Edits to a nanobody directed at a STAS domain-containing protein

An isoleucine in a loop near the N terminus was the focal residue of the site studied on this target, a STAS domain-containing protein from Micromonosporaceae. The binder was a 116-residue nanobody. All structures and binding effects were computed, not measured, and may be mistaken. Residues are numbered sequentially along each chain, not by an antibody scheme.

Target: MQASDPIAGLWVVADTAADGVLTLTMTGELSITTAETARTQLTALLERSPAPQARLDLSGLDFCDLAGLRLLLHVSAQTAAAGRAVRVSAASPAVDYLLTLTRTAPSLGYQPAAESPPDGTRSA

Starting nanobody: QVQLQESGGGLVQAGGSLRLSCAASGNYSSSYRTGWYRQAPGKEREFVAGITDRGTYYADSVKGRFTISRDNAKNTVYLQMNSLKPEDTAVYYCAARRPGSGVFYWGQGTQVTVSS

Structure prediction before any mutation:
Amino acid sequence: MQASDPIAGLWVVADTAADGVLTLTMTGELSITTAETARTQLTALLERSPAPQARLDLSGLDFCDLAGLRLLLHVSAQTAAAGRAVRVSAASPAVDYLLTLTRTAPSLGYQPAAESPPDGTRSA
Amino acid sequence: QVQLQESGGGLVQAGGSLRLSCAASGNYSSSYRTGWYRQAPGKEREFVAGITDRGTYYADSVKGRFTISRDNAKNTVYLQMNSLKPEDTAVYYCAARRPGSGVFYWGQGTQVTVSS
């Protein structure tokens, strides 16, 4: 396990919870400048773990752009194709807003902050 | 545009404690990711501890012994180092970086020497 370094840009730490679920905690920023590093680290950490499910804890990401979102969606799709469930279990306000705005939270199994109204009056 | 000044280093016996300070000036704010790296002779500089808007972070080798904190009124970040070991001997550098920027600001370093 590598030391956390949220100052340099991106850091990913793996831990397996008592329930056998792999938790991948991402800290710093997930952006065009860090996405390739993130892909390499996430792939390696997922390959080392036999867990059939993984949680992404994104509460430590203080910056995320569309390139970062694209990486998350790509990793989720690739792991699903390999038979492993990956979901976002927590998000910083920046990530929560981005997933809500882009309507991608369901694709990542993320429950946004409960600020969305339940009625269907939103125009499309 | 950000200047960082470390202080608090010195010589201490194993098992002892030191507190490092990093005083930031210029266009610094609490939105900066701020923390400490260290470098022993002949080794690569390594991350020690950091503080961001989302919390505090520690290298595995110092977890449970070191505590980082920030006083936003003074623009100062502290590293409390307890249960010091000879392998903690290094020059400690304060570093700061704004989210989304590629620019790092560094202090000049402060020596910590832990004798057995």

In the starting model, that isoleucine, I7, touched the binder's R33, Y37, F47, R97 and F104. Nearby, the target's acidic loop residues E29 and D62 formed salt bridges with the binder's R33, and E29 also paired with R97. Each mutant was made from, and compared with, the best design so far, called the current lead.

Mutant 1. The edit G35W replaced a CDR1 glycine that grazed the target's I7. The mutant ranked worse, and its position on the target could not be modelled reliably. The indole probably needed space that glycine had left open for the target's loop.

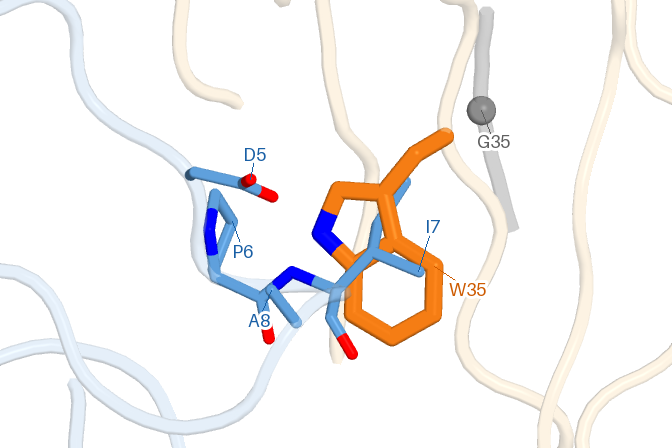
G35W overlaid on the earlier pose near target P6, I7 and A8, with the old side chain gray, the new one orange and target residues blue. These views use one predicted model apiece and draw its polar contacts as dashes; the description keeps to bonds found in a majority of the models.

Mutant 2. Y32F and R33Y were combined in CDR1. Y32 had no stable target contact, whereas R33 touched the target's I7, G28 and E29 and formed salt bridges with E29 and D62. Predicted affinity was lower, and no dependable binding geometry emerged. Losing a charge beside the acidic residues may have contributed, but the edits were not separated.

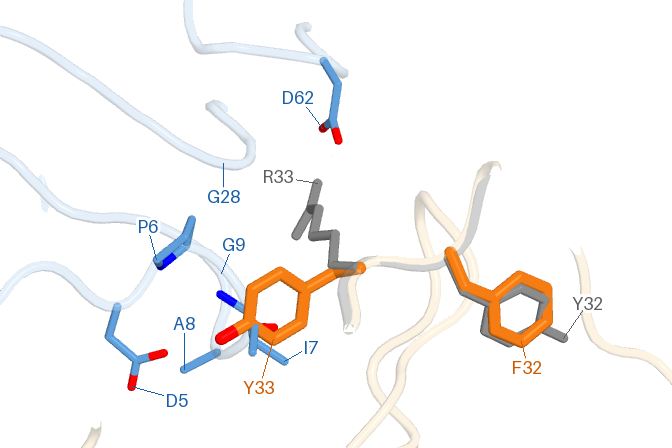
R33Y and Y32F overlaid on the earlier pose near target I7, G28 and D62.

Mutant 3. Y57P in CDR2 accompanied R97H and F104H in CDR3. Y57 had rested against the target's P6 and T27, R97 had met I7 and paired with E29, and F104 had covered I7 and A8. The combination was predicted to destabilize the complex and left the docking uncertain. Histidine is mostly uncharged at neutral pH and may have substituted poorly for arginine, while proline could have distorted CDR2.

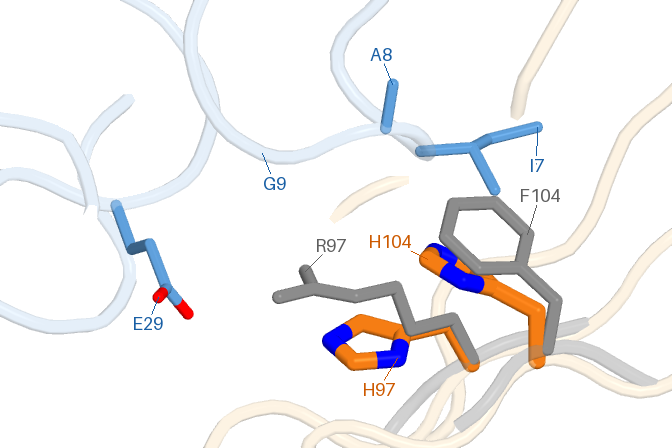
R97H and F104H overlaid on the earlier pose near target I7, A8 and E29.

Mutant 4. G50L and A59L placed leucines in CDR2, where G50 had lightly brushed the target's I7 and A59 had made no lasting contact. The pair was computed to be unfavorable, with no trustworthy placement. Crowding near the target's I7 was a plausible cause, although the binder's position 59 could also have mattered.

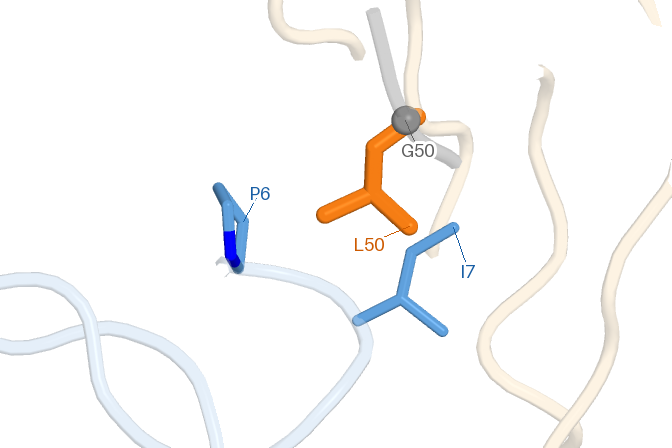
G50L beside target P6 and I7.

Mutant 5. The edits were R33F, T52M and F104Y. R33 had bridged the target's E29 and D62 and touched I7 and G28, T52 had contacted P6, and F104 had lain against I7 and A8. This mutant ranked worse, and its interface could not be defined. Charge removal and added bulk around the N-terminal loop were both possible explanations.

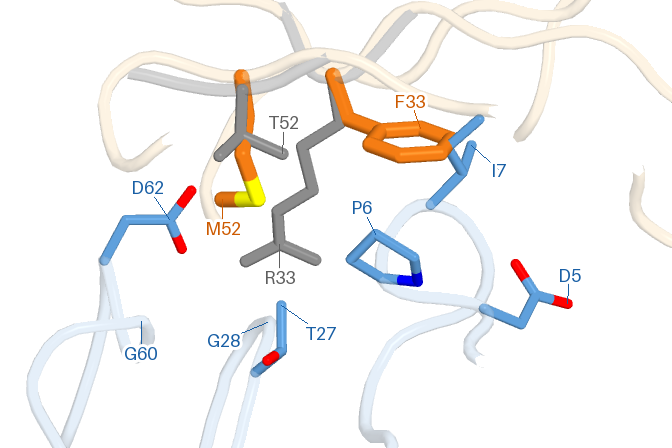
R33F and T52M overlaid on the earlier pose near target P6, I7 and D62.

Mutant 6. P99Y and G102R were introduced in CDR3. P99 had touched the target's D62, and G102 had no persistent partner. Predicted affinity was higher, and this mutant became the current lead. In a shifted pose, Y99 kept the D62 contact, while R102 formed a salt bridge with the target's E29 and leaned against F63. The binder's R33 gave up E29 but hydrogen-bonded to the target's P6 backbone, R54 gained a hydrogen bond to the target's S59, and Y37 lost contact with I7. Arginine's long aliphatic stem and charged tip plausibly suited a phenyl ring beside a carboxylate, but neither edit was tested alone.

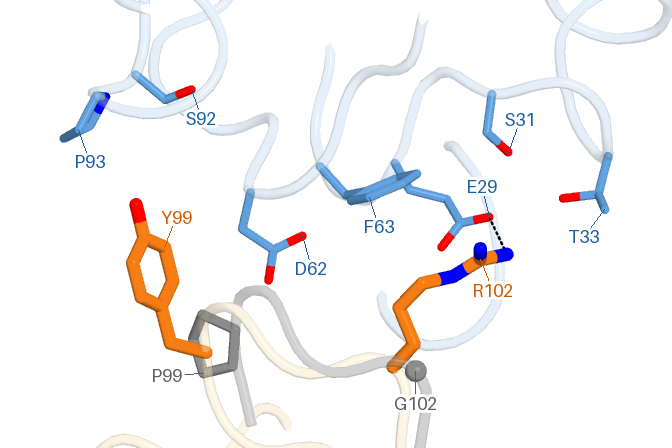
P99Y and G102R near target E29, D62 and F63, with the old binder overlaid on the new pose.

Mutant 7. F104L exchanged the CDR3 ring lying against the target's I7 and A8 for an aliphatic side chain. The edit was predicted to stabilize the complex and was carried forward. L104 only skimmed the same residues, so the contacts did not explain the gain. A smaller hydrophobic group may have let the loop settle more easily.

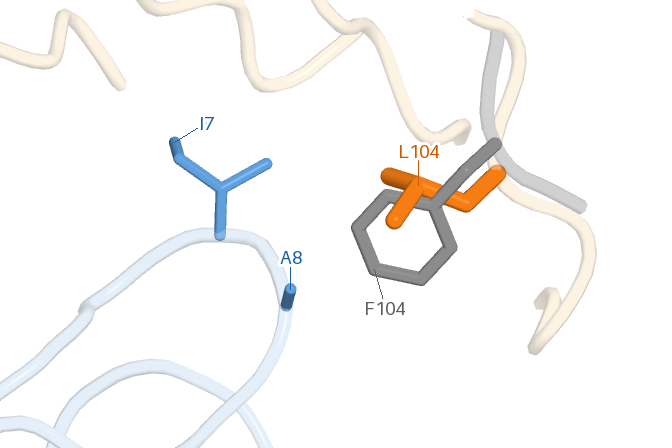
F104L beside target I7 and A8.

Mutant 8. R33Y and Y57F were combined with the reversion L104F. In the current lead, R33 touched the target's I7 and paired with D62, Y57 contacted P6, W11 and T27 and hydrogen-bonded to T27, and L104 grazed I7 and A8. The mutant ranked far worse and could not be positioned reliably. It removed the R33 charge and the Y57 hydroxyl while undoing the preceding gain, and each change may have contributed.

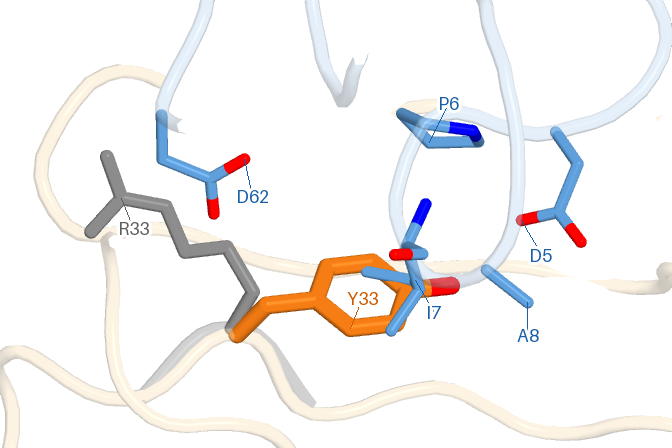
R33Y overlaid on the earlier pose near target I7, A8 and D62.

Mutant 9. R33L, R54F and Y57R altered CDR1 and CDR2. R33 had engaged the target's I7 and D62, and Y57 its P6, W11 and T27. R54 had formed a salt bridge with the target's D57, hydrogen-bonded to S59 and touched G60. Predicted affinity was much lower, with no well-defined complex. The edits put hydrophobic groups beside carboxylates and a charge on a largely nonpolar patch, a likely mismatch on both fronts.

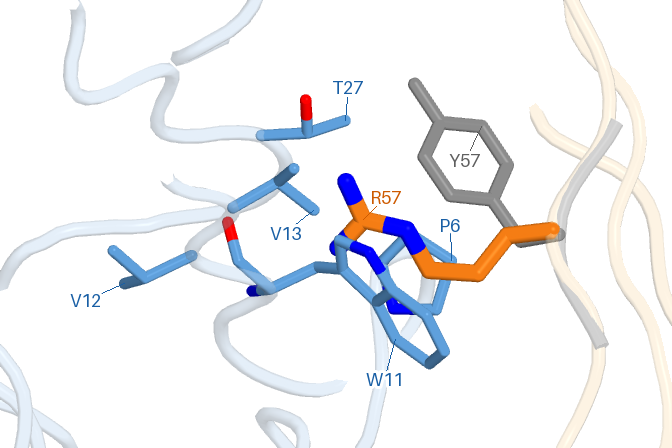
Y57R overlaid on the earlier pose near target P6, W11 and T27.

Mutant 10. G35I put a β-branched residue at the CDR1 glycine that just reached the target's I7. It was computed to be strongly unfavorable, and the binding mode was unresolved. Together with G35W, this suggested that position 35 had little room for a large side chain, whether aromatic or aliphatic.

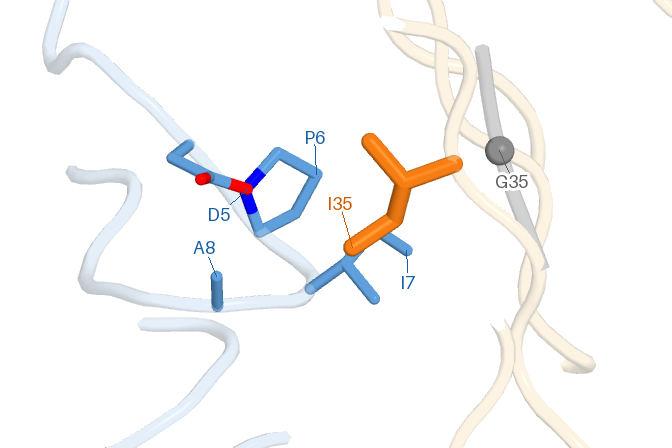
G35I overlaid on the earlier pose near target P6, I7 and A8.

Mutant 11. G50L was tested alone, at the CDR2 glycine marginally in contact with the target's I7. The mutant ranked far worse, with no credible docked model. Leucine here was thus harmful without A59L, probably because it intruded on the space occupied by the target's P6 and I7.

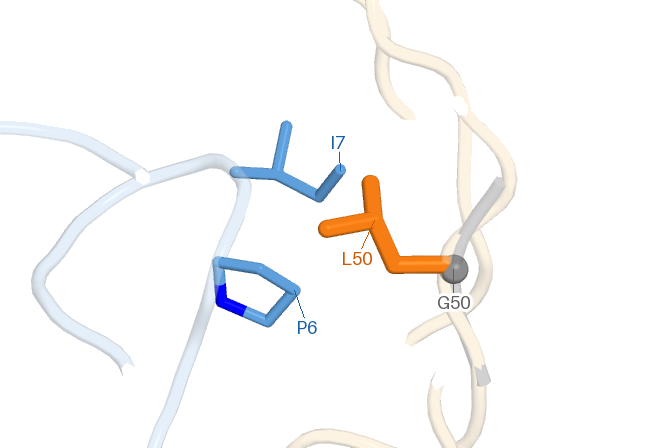
G50L overlaid on the earlier pose beside target P6 and I7.

Mutant 12. Y58F removed the hydroxyl from a CDR2 tyrosine that lightly touched the target's W11. Predicted affinity was essentially unchanged, and the current lead was kept. F58 made the same glancing contact, suggesting that the hydroxyl contributed little.

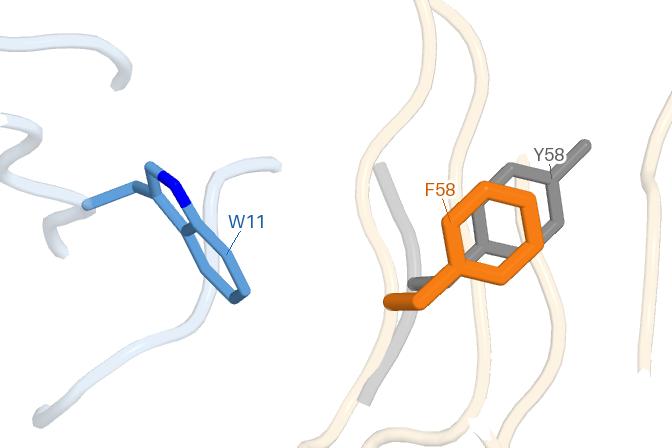
Y58F beside target W11.

Mutant 13. Y58F was paired with Y99R. Y58 had brushed the target's W11, and Y99 had lain against D62 and the helix residue P93. These edits were predicted to destabilize the complex greatly, and no convincing arrangement was found. Because Y58F alone was neutral, Y99R was the likely cause. Despite the neighboring aspartate, this spot seemed to suit a ring better than a flexible cation.

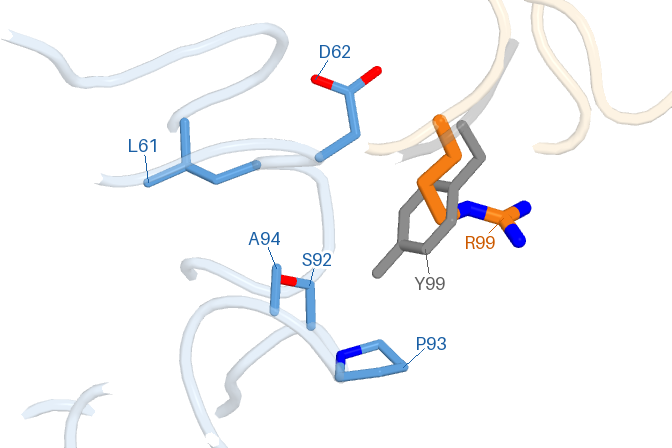
Y99R overlaid on the earlier pose near target D62 and P93.

Mutant 14. R97K changed a CDR3 arginine that touched the target's I7 and E29, hydrogen-bonded to the I7 backbone and formed a salt bridge with E29. The mutant ranked better and became the current lead. K97 lost the backbone bond but stayed against I7 and paired with both E29 and D62. Bringing the charge at position 97 within reach of D62 may have accounted for the gain.

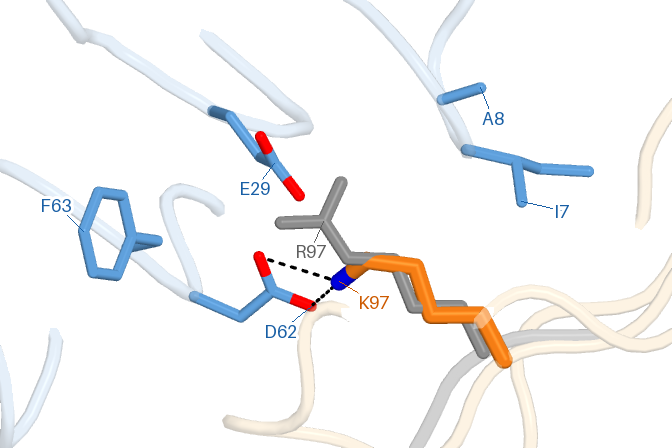
R97K among target I7, E29 and D62.

Mutant 15. Y57L and L104I were made together. Y57 had contacted the target's P6, W11 and T27, hydrogen-bonding to the last, and L104 had sat at the fringe of I7 and A8. Predicted affinity fell sharply, and the modelled orientation was unreliable. Leucine could supply neither tyrosine's flat face nor its hydroxyl, a plausible cause, though β-branching at position 104 was not excluded.

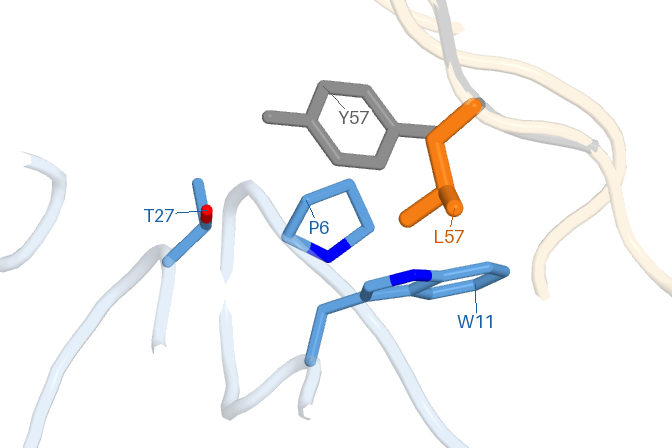
Y57L overlaid on the earlier pose near target P6, W11 and T27.

Mutant 16. D53R reversed the charge of a CDR2 residue with no consistent target contact. The edit was computed to be unfavorable. R53 also found no partner, but the binder's K97 lost its salt bridge to the target's D62, and R33 lost a hydrogen bond to the G60 backbone. New contacts from R33 to the target's G28, and from Y37 and F47 to I7, apparently did not compensate. The effect was presumably indirect.

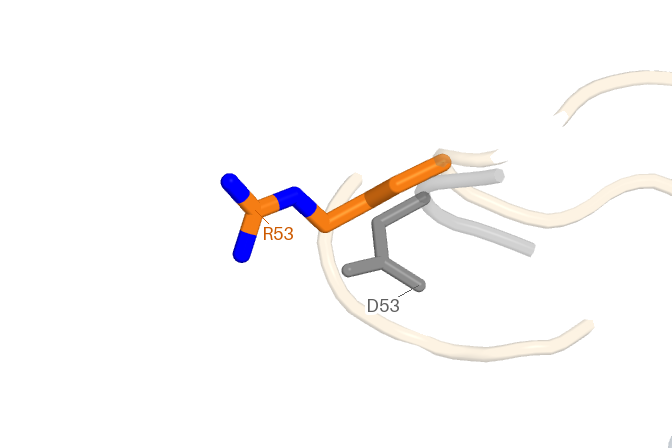
D53R, with no target residue close enough to be drawn.

Mutant 17. R33F and R102T replaced arginines in CDR1 and CDR3. R33 had touched the target's I7, paired with D62 and hydrogen-bonded to the G60 backbone, while R102 had paired with E29 and contacted F63. The mutant ranked far worse, and its contacts could not be assigned. Withdrawing both charges from the acidic patch, or adding a bulky ring beside I7, could have been responsible.

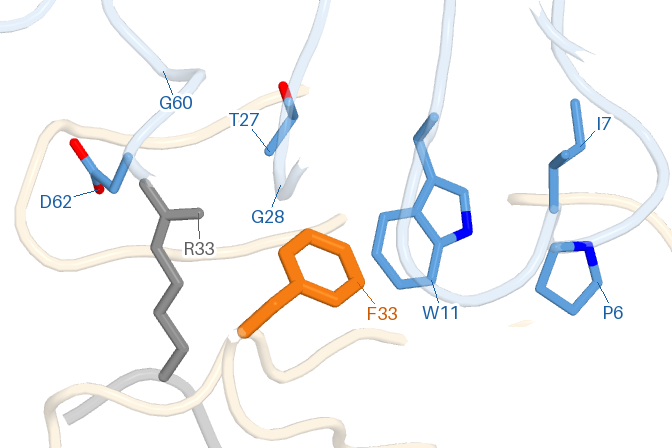
R33F near target I7, G60 and D62.

Mutant 18. R33P and R54K were combined with the reversion K97R. R33 had engaged the target's I7, G60 and D62, R54 had touched and hydrogen-bonded to S59, and K97 had contacted I7 and bridged E29 and D62. The set was predicted to stabilize the complex and became the current lead. P33 rested against the target's I7, and K54 against S59 and G60. R97 contacted I7, regained its backbone hydrogen bond and paired with D62. The framework residues Y37 and F47 gained contact with I7, and Y37 hydrogen-bonded to the A8 backbone. Arginine at position 33 was therefore dispensable in this setting. Compact proline may have let the loop sit closer while R97 served D62, but no edit was isolated.

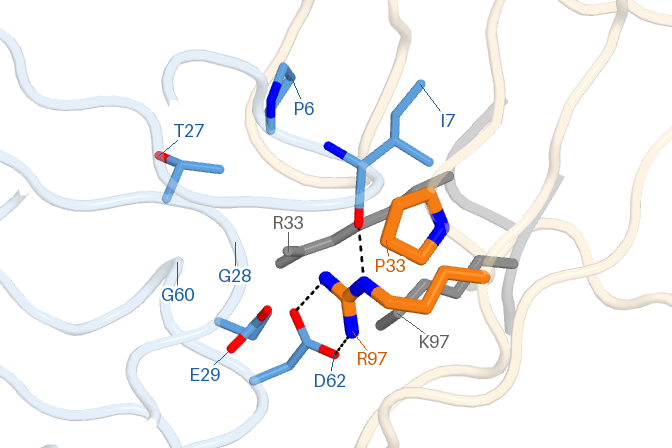
K97R and R33P near target I7, E29 and D62.

Mutant 19. The edits were P33D, Y57P and S101T. P33 had contacted the target's I7, Y57 had covered P6, W11 and T27 and hydrogen-bonded to T27, and S101 in CDR3 had skimmed D62 and F63. Predicted affinity was much lower, and the complex could not be modelled with confidence. A carboxylate near the target's I7 and D62 and the loss of the tyrosine ring were both plausible liabilities.

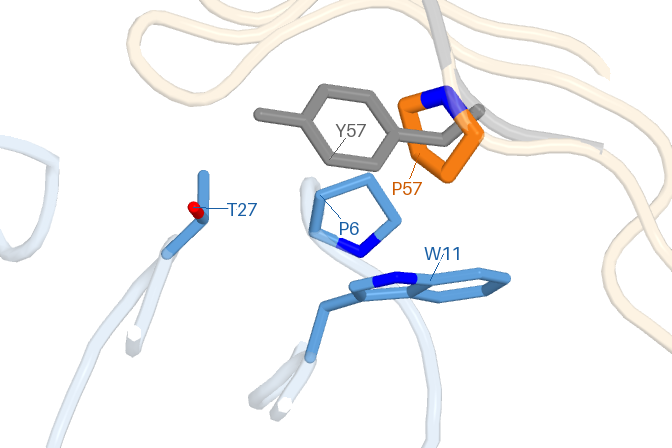
Y57P overlaid on the earlier pose near target P6, W11 and T27.

The best design overall was mutant 18, which carried R33P, R54K, P99Y, G102R and F104L relative to the start. It ranked far better than the starting nanobody, and its interface was predicted with confidence.

Final nanobody: QVQLQESGGGLVQAGGSLRLSCAASGNYSSSYPTGWYRQAPGKEREFVAGITDKGTYYADSVKGRFTISRDNAKNTVYLQMNSLKPEDTAVYYCAARRYGSRVLYWGQGTQVTVSS

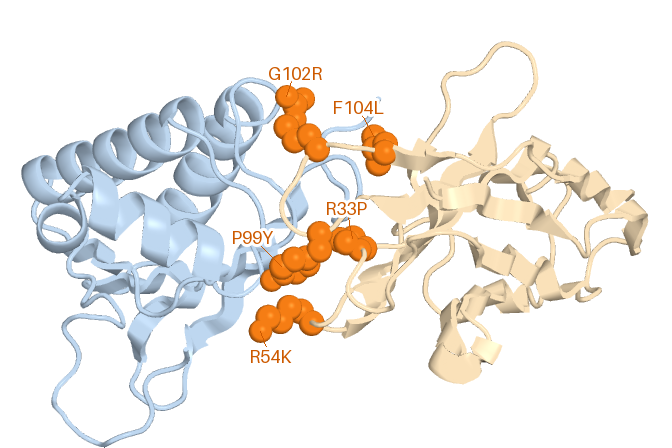
The final complex, with the target pale blue, the binder pale orange and side chains that differ from the start as orange spheres.

For this target, the predictions favored a close, uncrowded fit around the loop from D5 to A8. The binder's P33, Y37, F47 and R97 surrounded the target's I7, with Y37 hydrogen-bonding to D5 and the A8 backbone. Glycines at binder positions 35 and 50 appeared to leave the necessary room, and leucine was preferred to phenylalanine at 104, beside the target's A8.

On one flank, the predictions favored positive side chains at binder positions 97 and 102, near the target's D62 and E29. R102 also met F63, while the Y99 ring and the G100 backbone engaged D62. On the other, the binder's Y57 spanned the target's P6, W11 and T27, and K54 lay against S59 and G60. Every mutant that replaced Y57 or put an aromatic residue at 33 ranked worse, although all carried other edits. The changes the predictions most clearly advised against were bulk at 35 or 50 and arginine at 53 or, by inference, at 99.